Mutational analysis of a minibinder against a bacterial PAS domain-containing protein

The target was a bacterial PAS domain-containing protein with the sequence: MNPHKVTERTPMANDKTIDYALLHAFMDSLKDPFLFVDTNHIIRYMNKTARNHFKDGANLLNRSLLDCHNEHSRKIIIENLEAFKNGEDERLIHNTEKKRLFMRAVRDADGQLIGYYERYEPPQPGIRLGNISAAKTED

The starting minibinder had the sequence: MSSSESDDREFAEIVAEMRKASDSELRLFGSIAAAMGRHMSEEEKRLALEYLPEVRKALREQRQ

In silico complex, binder last:
């Protein structure tokens, strides 16, 4: 006899089980898009900001992130994941006068790489755009 | 001042509990929270800490 089901996602009201709605509400309160991708490049979680931000965002869950990018970007994403497998935790992937984006590794409690997300930062005053091709400046 | 160091310790403790949960979704969010931790704003950390004690309580009750 199997005493429990492992697929439950809808806790009863006043149940002592964890209320995932509150956890998702916190993630939806973030002003930046949040998108978690596993080590096979499959999108496994998106907050509301991400669904509204990305083209066709409502249909991206469980699809490959690589399919949303051209060959150049795919190569960078793949290389950065390899760097994370070798112990790096973050790589700069976009640096413009309007924003900075990083790929950032996510590791489980045992330290195993389980995926990554994009971390947003505002541009830094006075930082030269250095060794990357400068992105087009936009108002 | 006081909010960053004390909040960081409390946040890390709750996240460590989530990462040991039997539920795989809790483990995933615990690992995401661990990755985000130092880059969250102080307001975001305070808000997250309001949700995470309910998680800790539920985890403790599941161990019975």
């Amino acid at each position: 006899m199997n005493p429990h089901k492992v697929t439950e996602r809808t806790p009863m009201a006043n149940d002592k089980t964890i209320d995932y709605a509150l956890l998702h509400a916190f993630m939806d309160s973030l002003k930046d898009p949040f998108l978690f991708v596993d080590t096979n490049h499959i999108i496994r979680y998106m907050n509301k900001t991400a669904r509204n931000h990305f083209k066709d965002g409502a249909n991206l869950l469980n699809r490959s992130l690589l399919d949303c990018h051209n060959e150049h970007s795919r190569k960078i994403i793949i290389e950065n994941l390899e760097a994370f497998k070798n112990g790096e935790d973050e790589r700069l992937i976009h640096n413009t006068e309007k924003k900075r984006l990083f790929m950032r590794a996510v590791r489980d409690a045992d330290g195993q790489l389980i995926g990554y997300y994009e971390r947003y930062e505002p541009p830094q005053p006075g930082i030269r755009l250095g060794n990357i091709s400068a992105a087009k400046t936009e108002d | 001042m006081s909010s960053s160091e004390s909040d960081d310790r409390e946040f890390a403790e709750i996240v460590a509990e989530m990462r040991k949960a039997s539920d795989s979704e809790l483990r995933l969010f615990g690992s995401i929270a661990a990755a985000m931790g130092r880059h969250m704003s102080e307001e975001e950390k305070r808000l997250a800490l309001e949700y995470l004690p309910e998680v800790r309580k539920a985890l403790r009750e599941q161990r019975q």

Every structure and effect reported here comes from computational prediction, and none was measured.

The first variant, E44K, gave a large predicted loss against the starting design, which served as the baseline. Binder E44, in helix 3, had rested against target L30, and with lysine the complex could not be modelled reliably. The charge reversal may be responsible, although that nonpolar contact does not explain it.

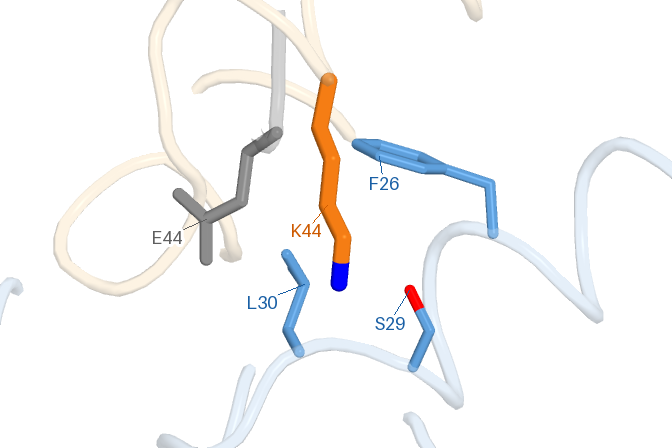
E44K laid onto the earlier pose near target F26, S29 and L30, with the old side chain gray, the new one orange and target residues blue. The close-ups each come from a single predicted structure, whose polar contacts are dashed; only those that persist from model to model count as bonds in the text.

R19K with L26F left predicted affinity essentially unchanged. In helix 1, lysine stayed against target D108 and A109 but lost arginine's hydrogen bonds to the backbone of R107 and D108. In helix 2, phenylalanine extended leucine's contact with target Y20 to I18 and L23. The effects may have cancelled, and neither mutation was kept.

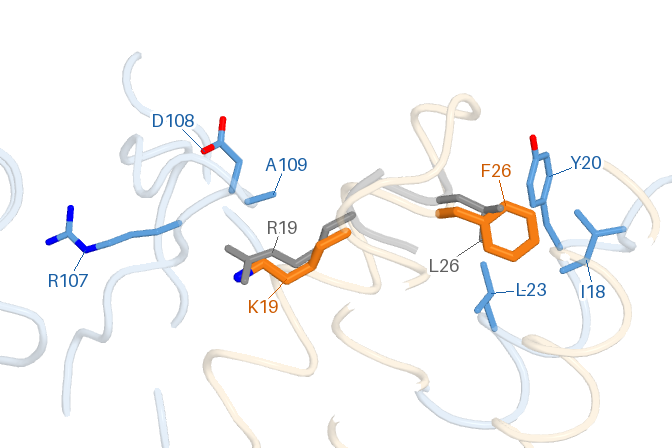
R19K and L26F with target I18, Y20, L23 and R107 to A109.

F29A with H39Y, both in helix 2, was strongly disfavored by the calculation. Binder F29 had lain against target L23, M27 and Y45, whereas alanine reached only L23. Tyrosine preserved histidine's contacts with target R104 and R119, hydrogen bonding to the former instead of the latter. The vacated hydrophobic space seemed the likelier cause, though the mutations were not separated.

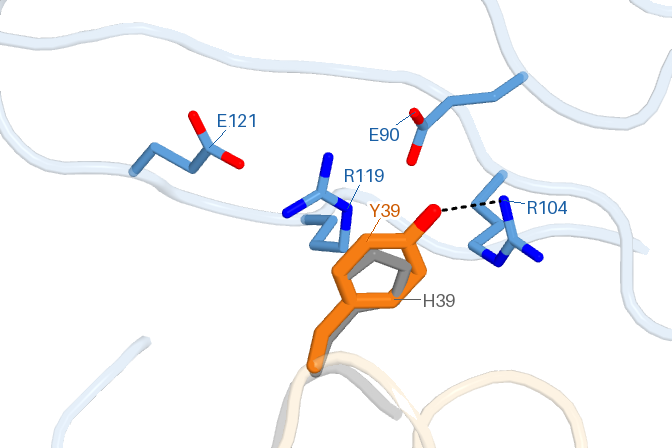
H39Y with target E90, R104, R119 and E121.

I32V made no appreciable difference to predicted binding and was not retained. The shorter side chain, in helix 2, still met target F34 but no longer F36, suggesting that this aromatic patch tolerates a slightly smaller aliphatic group.

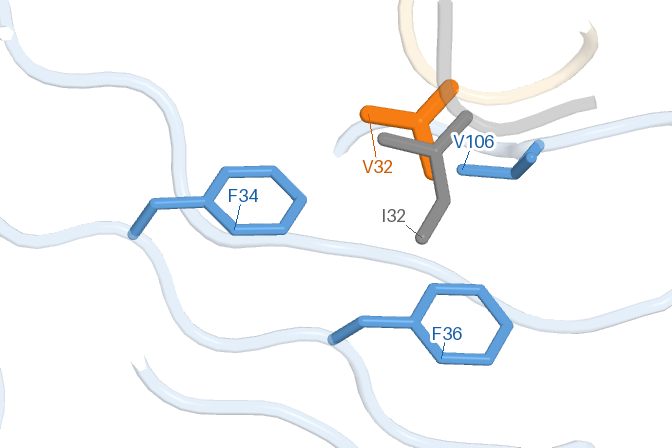
I32V with target F34, F36 and V106.

Predicted affinity fell sharply with F29R. Arginine kept the contact with target L23, touched Y20 and hydrogen bonded to H24, but gave up M27 and Y45. Alanine had lost those same partners, which suggests that this site needs a large hydrophobic side chain.

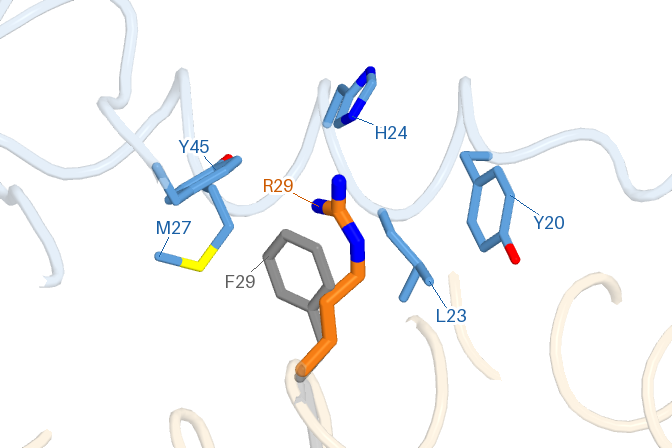
F29R with target Y20, L23, H24, M27 and Y45.

The variant combining A35G and Y51W was predicted to bind far worse. Binder A35, in helix 2, had touched target V106 and made a backbone hydrogen bond to R104, while Y51, in helix 3, had covered target L22 and F26. No dependable binding geometry emerged. Glycine may have loosened the helix, or tryptophan may have fitted poorly.

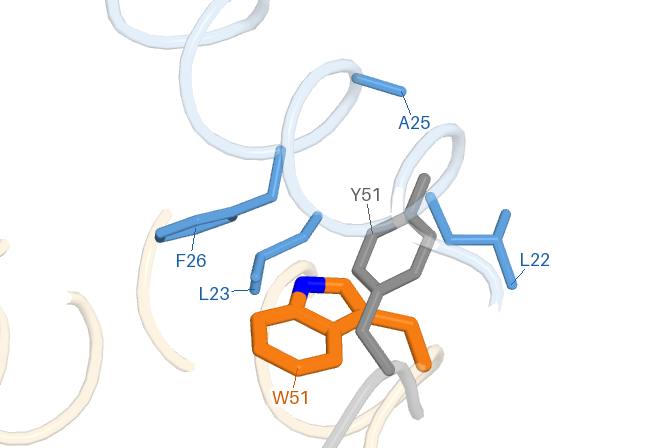
Y51W with target L22, L23, A25 and F26.

H39E with A58Q produced a large predicted loss. Binder H39 had lain against target R104 and R119, and A58, in helix 3, had no consistent partner. The variant's placement was too uncertain to assign contacts. Glutamate might seem suited to arginines, but target E90 and E121 are also nearby and could repel it.

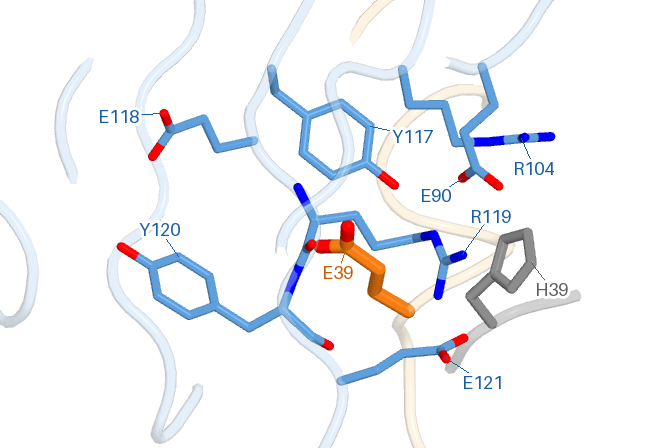
H39E laid onto the earlier pose near target E90, R104, R119 and E121.

H39F with A58Q gave a predicted gain and became the baseline. Phenylalanine remained against target R104 and R119 without histidine's hydrogen bond, and glutamine hydrogen bonded to the backbone of target D19. Binder Q62 also reached target K16, while the A35 backbone bond disappeared. Since the preceding variant also carried A58Q, phenylalanine was clearly preferred to glutamate, perhaps because a ring lies well against arginine. The gain over the baseline could not be assigned to either mutation alone.

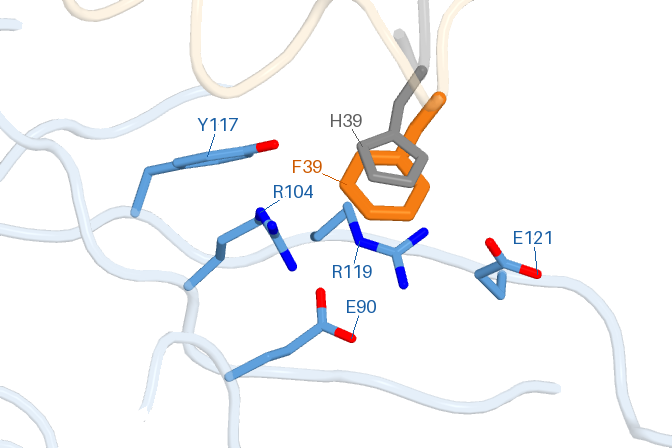
H39F with target E90, R104, Y117, R119 and E121.

Predicted affinity fell when M40I and Y51K were combined. Methionine, in the loop after helix 2, had contacted target F26, and tyrosine had spanned target L22, A25 and F26. Isoleucine only grazed F26, and lysine only L22. Both mutations thus thinned the cover over a nonpolar helical face, which a new hydrogen bond from binder E44 to the target K31 backbone apparently could not offset.

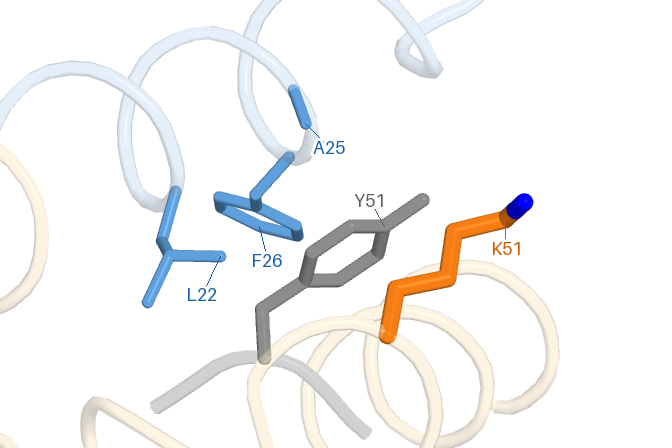
Y51K with target L22, A25 and F26.

The calculation heavily disfavored E25M with I32Y. Methionine, in helix 2, preserved glutamate's contact with target Y20. Tyrosine retained target F34, left F36 and reached M27, L30, Y117 and R119, but the binder shifted, and its R19 lost its hold on target R107 to A109. The ring was plausibly too bulky for a site that had accepted isoleucine and valine, although E25M may have contributed.

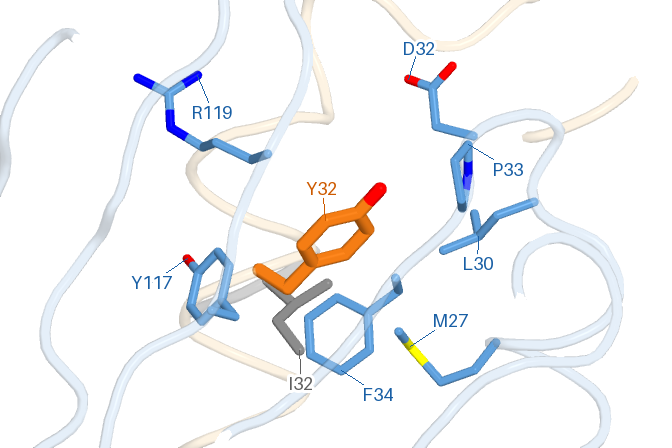
I32Y with target M27, L30, F34, Y117 and R119, the old binder laid onto the new pose.

A33F was predicted to bind better and joined H39F and A58Q in the baseline. Alanine at this helix 2 position had made no lasting contact, whereas phenylalanine nestled against target L23, F26 and M27. Binder L47 also met target F26, although binder V55 and Q62 lost target L23 and K16, respectively. The gain came from a single mutation and most likely reflected the filling of unused hydrophobic space.

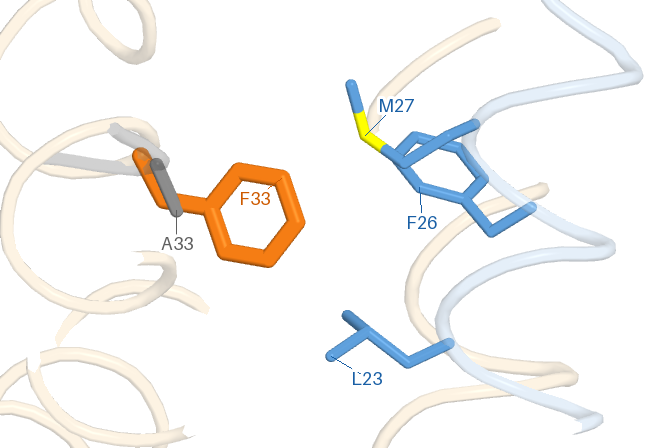
A33F with target L23, F26 and M27.

K20R was neutral in the calculation and was not adopted. Neither side chain at this helix 1 position engaged the target consistently, and the charge was conserved.

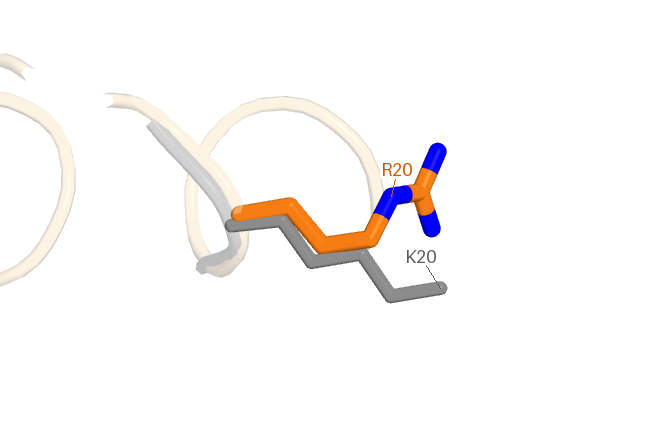
K20R, with no target residue close enough to be drawn.

With A35S, predicted affinity stayed about level, and alanine was retained. Alanine had touched target V106 and, in this baseline, again formed its backbone bond to R104. Serine kept V106 and hydrogen bonded instead to target Y117 and the A105 backbone. These bonds may only have repaid the cost of removing the hydroxyl from water.

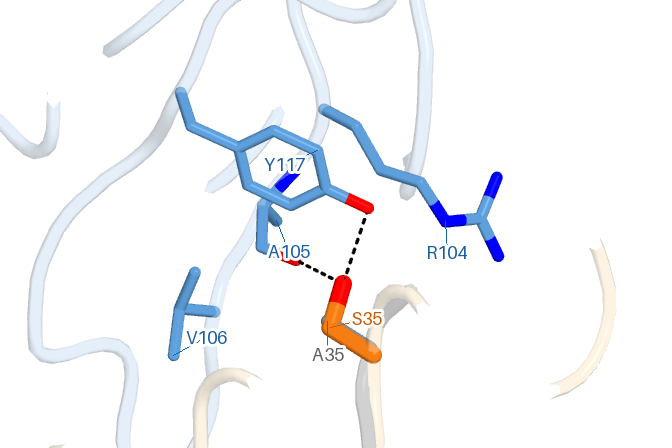
A35S with target R104, A105, V106 and Y117.

Y51R with Q58E brought a predicted loss. Arginine still reached target L22 and F26 but not A25. Glutamate stayed beside target I18 but lost glutamine's contact and backbone hydrogen bond with D19, whose negative charge may have repelled it. Either the missing ring or the added acid could account for the result.

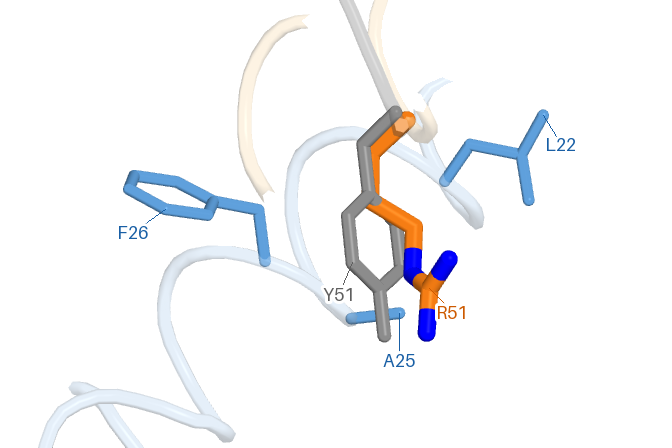
Y51R with target L22, A25 and F26.

S31V was predicted to bind worse. Serine, in helix 2, had hydrogen bonded to the target R107 backbone. Valine touched target D108 and I114 but has no hydroxyl, and binder R19 also lost its bond to R107. Nonpolar contact appeared to be a poor substitute for satisfying this strand's backbone.

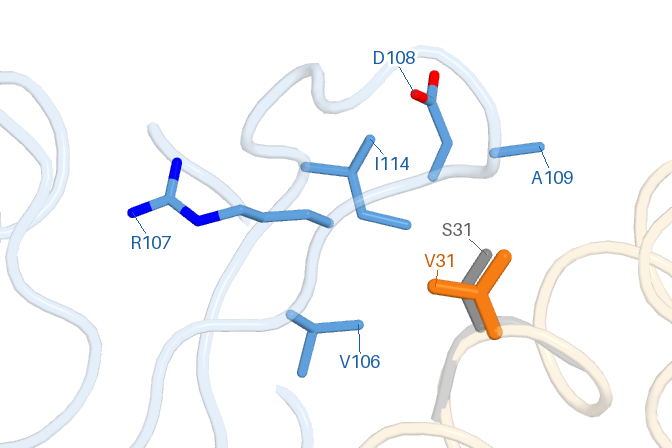
S31V with target V106 to A109 and I114.

A large predicted loss followed D23I with M36D. Binder D23, in the loop before helix 2, had touched target I18 and hydrogen bonded to Y20, and M36, in helix 2, had rested on target Y117. The variant yielded no trustworthy arrangement. Placing a charge in largely nonpolar surroundings was a plausible cause, as was removing the loop's hydrogen bond.

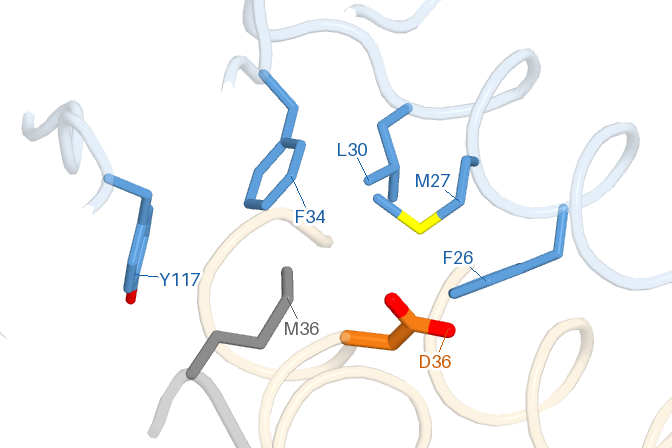
M36D laid onto the earlier pose near target F26, M27, L30, F34 and Y117.

L28V with L52E lowered predicted affinity steeply. Valine, in helix 2, maintained leucine's contact with target F36. Binder L52, in helix 3, had only brushed target L23, and glutamate found no regular partner. These changes, with some lost contacts at target I18 to Y20, hardly explain so large an effect. Glutamate may have disturbed the binder's own core.

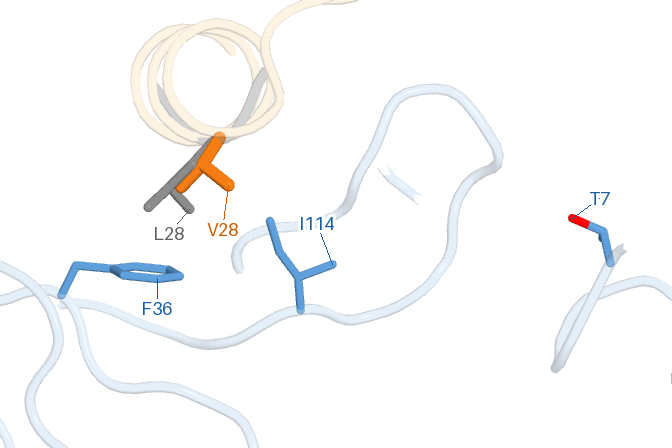
L28V with target T7, F36 and I114.

The calculation neither favored nor disfavored A35M, and the baseline stood. Methionine kept alanine's contact with target V106 and its backbone bond to R104, while adding D89 and A105. As with serine, extra contacts brought no clear benefit, suggesting a permissive position.

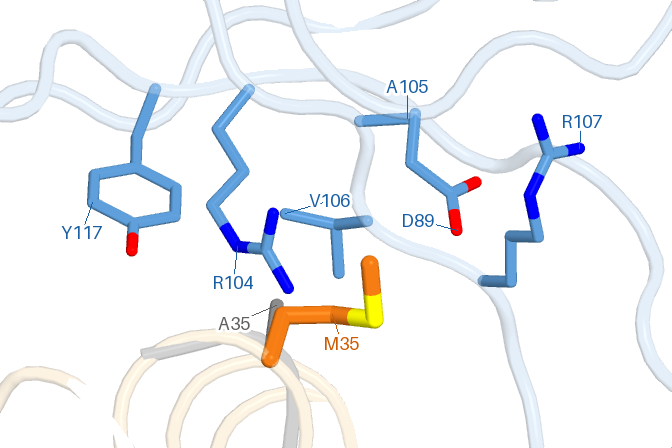
A35M with target D89, R104 to R107 and Y117.

D23M with S31R was predicted to bind much worse. The mutations removed the side chains that had hydrogen bonded to target Y20 and the R107 backbone, and the binder could not be placed with confidence. Arginine may also have crowded the space occupied by serine, but the contributions were not resolved.

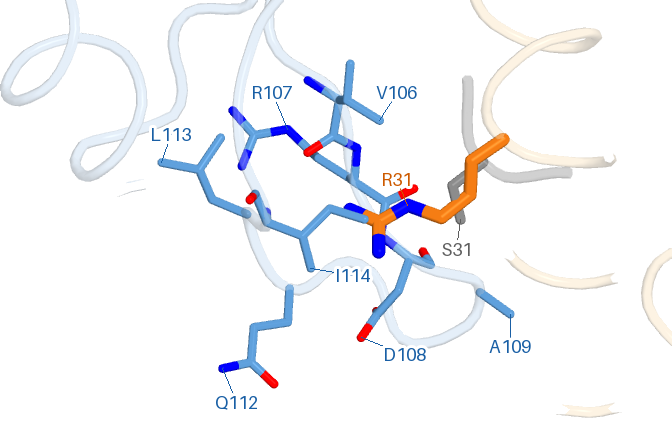
S31R laid onto the earlier pose near target V106 to A109 and Q112 to I114.

The best design overall carried A33F, H39F and A58Q. It had a confidently modelled interface and was predicted to bind far better than the starting design. Its sequence was: MSSSESDDREFAEIVAEMRKASDSELRLFGSIFAAMGRFMSEEEKRLALEYLPEVRKQLREQRQ

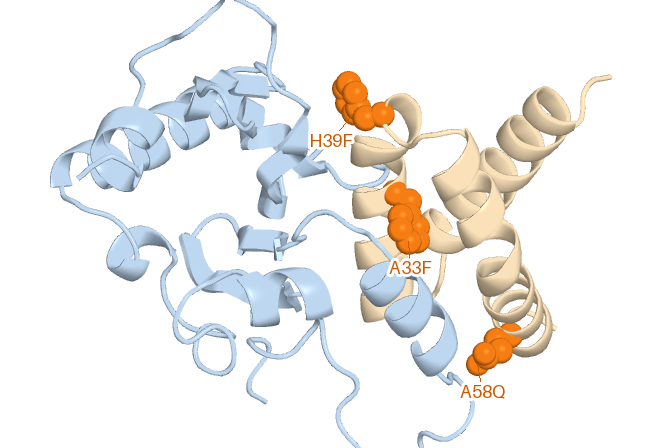
The final complex, with the target pale blue, the binder pale orange and side chains that differ from the start as orange spheres.

Taken together, the predictions favored broad hydrophobic cover of the target helix bearing L22, L23, F26 and M27. The clearest evidence was for phenylalanine at binder positions 29 and 33, with M40 and Y51 supported by paired mutations. Against the target's sheet, the preferred arrangement was a medium aliphatic residue at binder position 32 by F34, methionine at 36 on Y117, and phenylalanine at 39 against R104 and R119. Around these, the favored polar contacts were binder S31 to the target R107 backbone and, less certainly, D23 to target Y20 and Q58 to the target D19 backbone.

Binder position 35 accepted alanine, serine or methionine, and position 20 either lysine or arginine. The calculations argued against arginine at 29, valine at 31, glutamate at 39 and lysine at 44. On weaker evidence from paired mutations, they also discouraged a bulky ring at 32, charges at 36, 51, 52 and 58, and hydrophobic replacements for D23.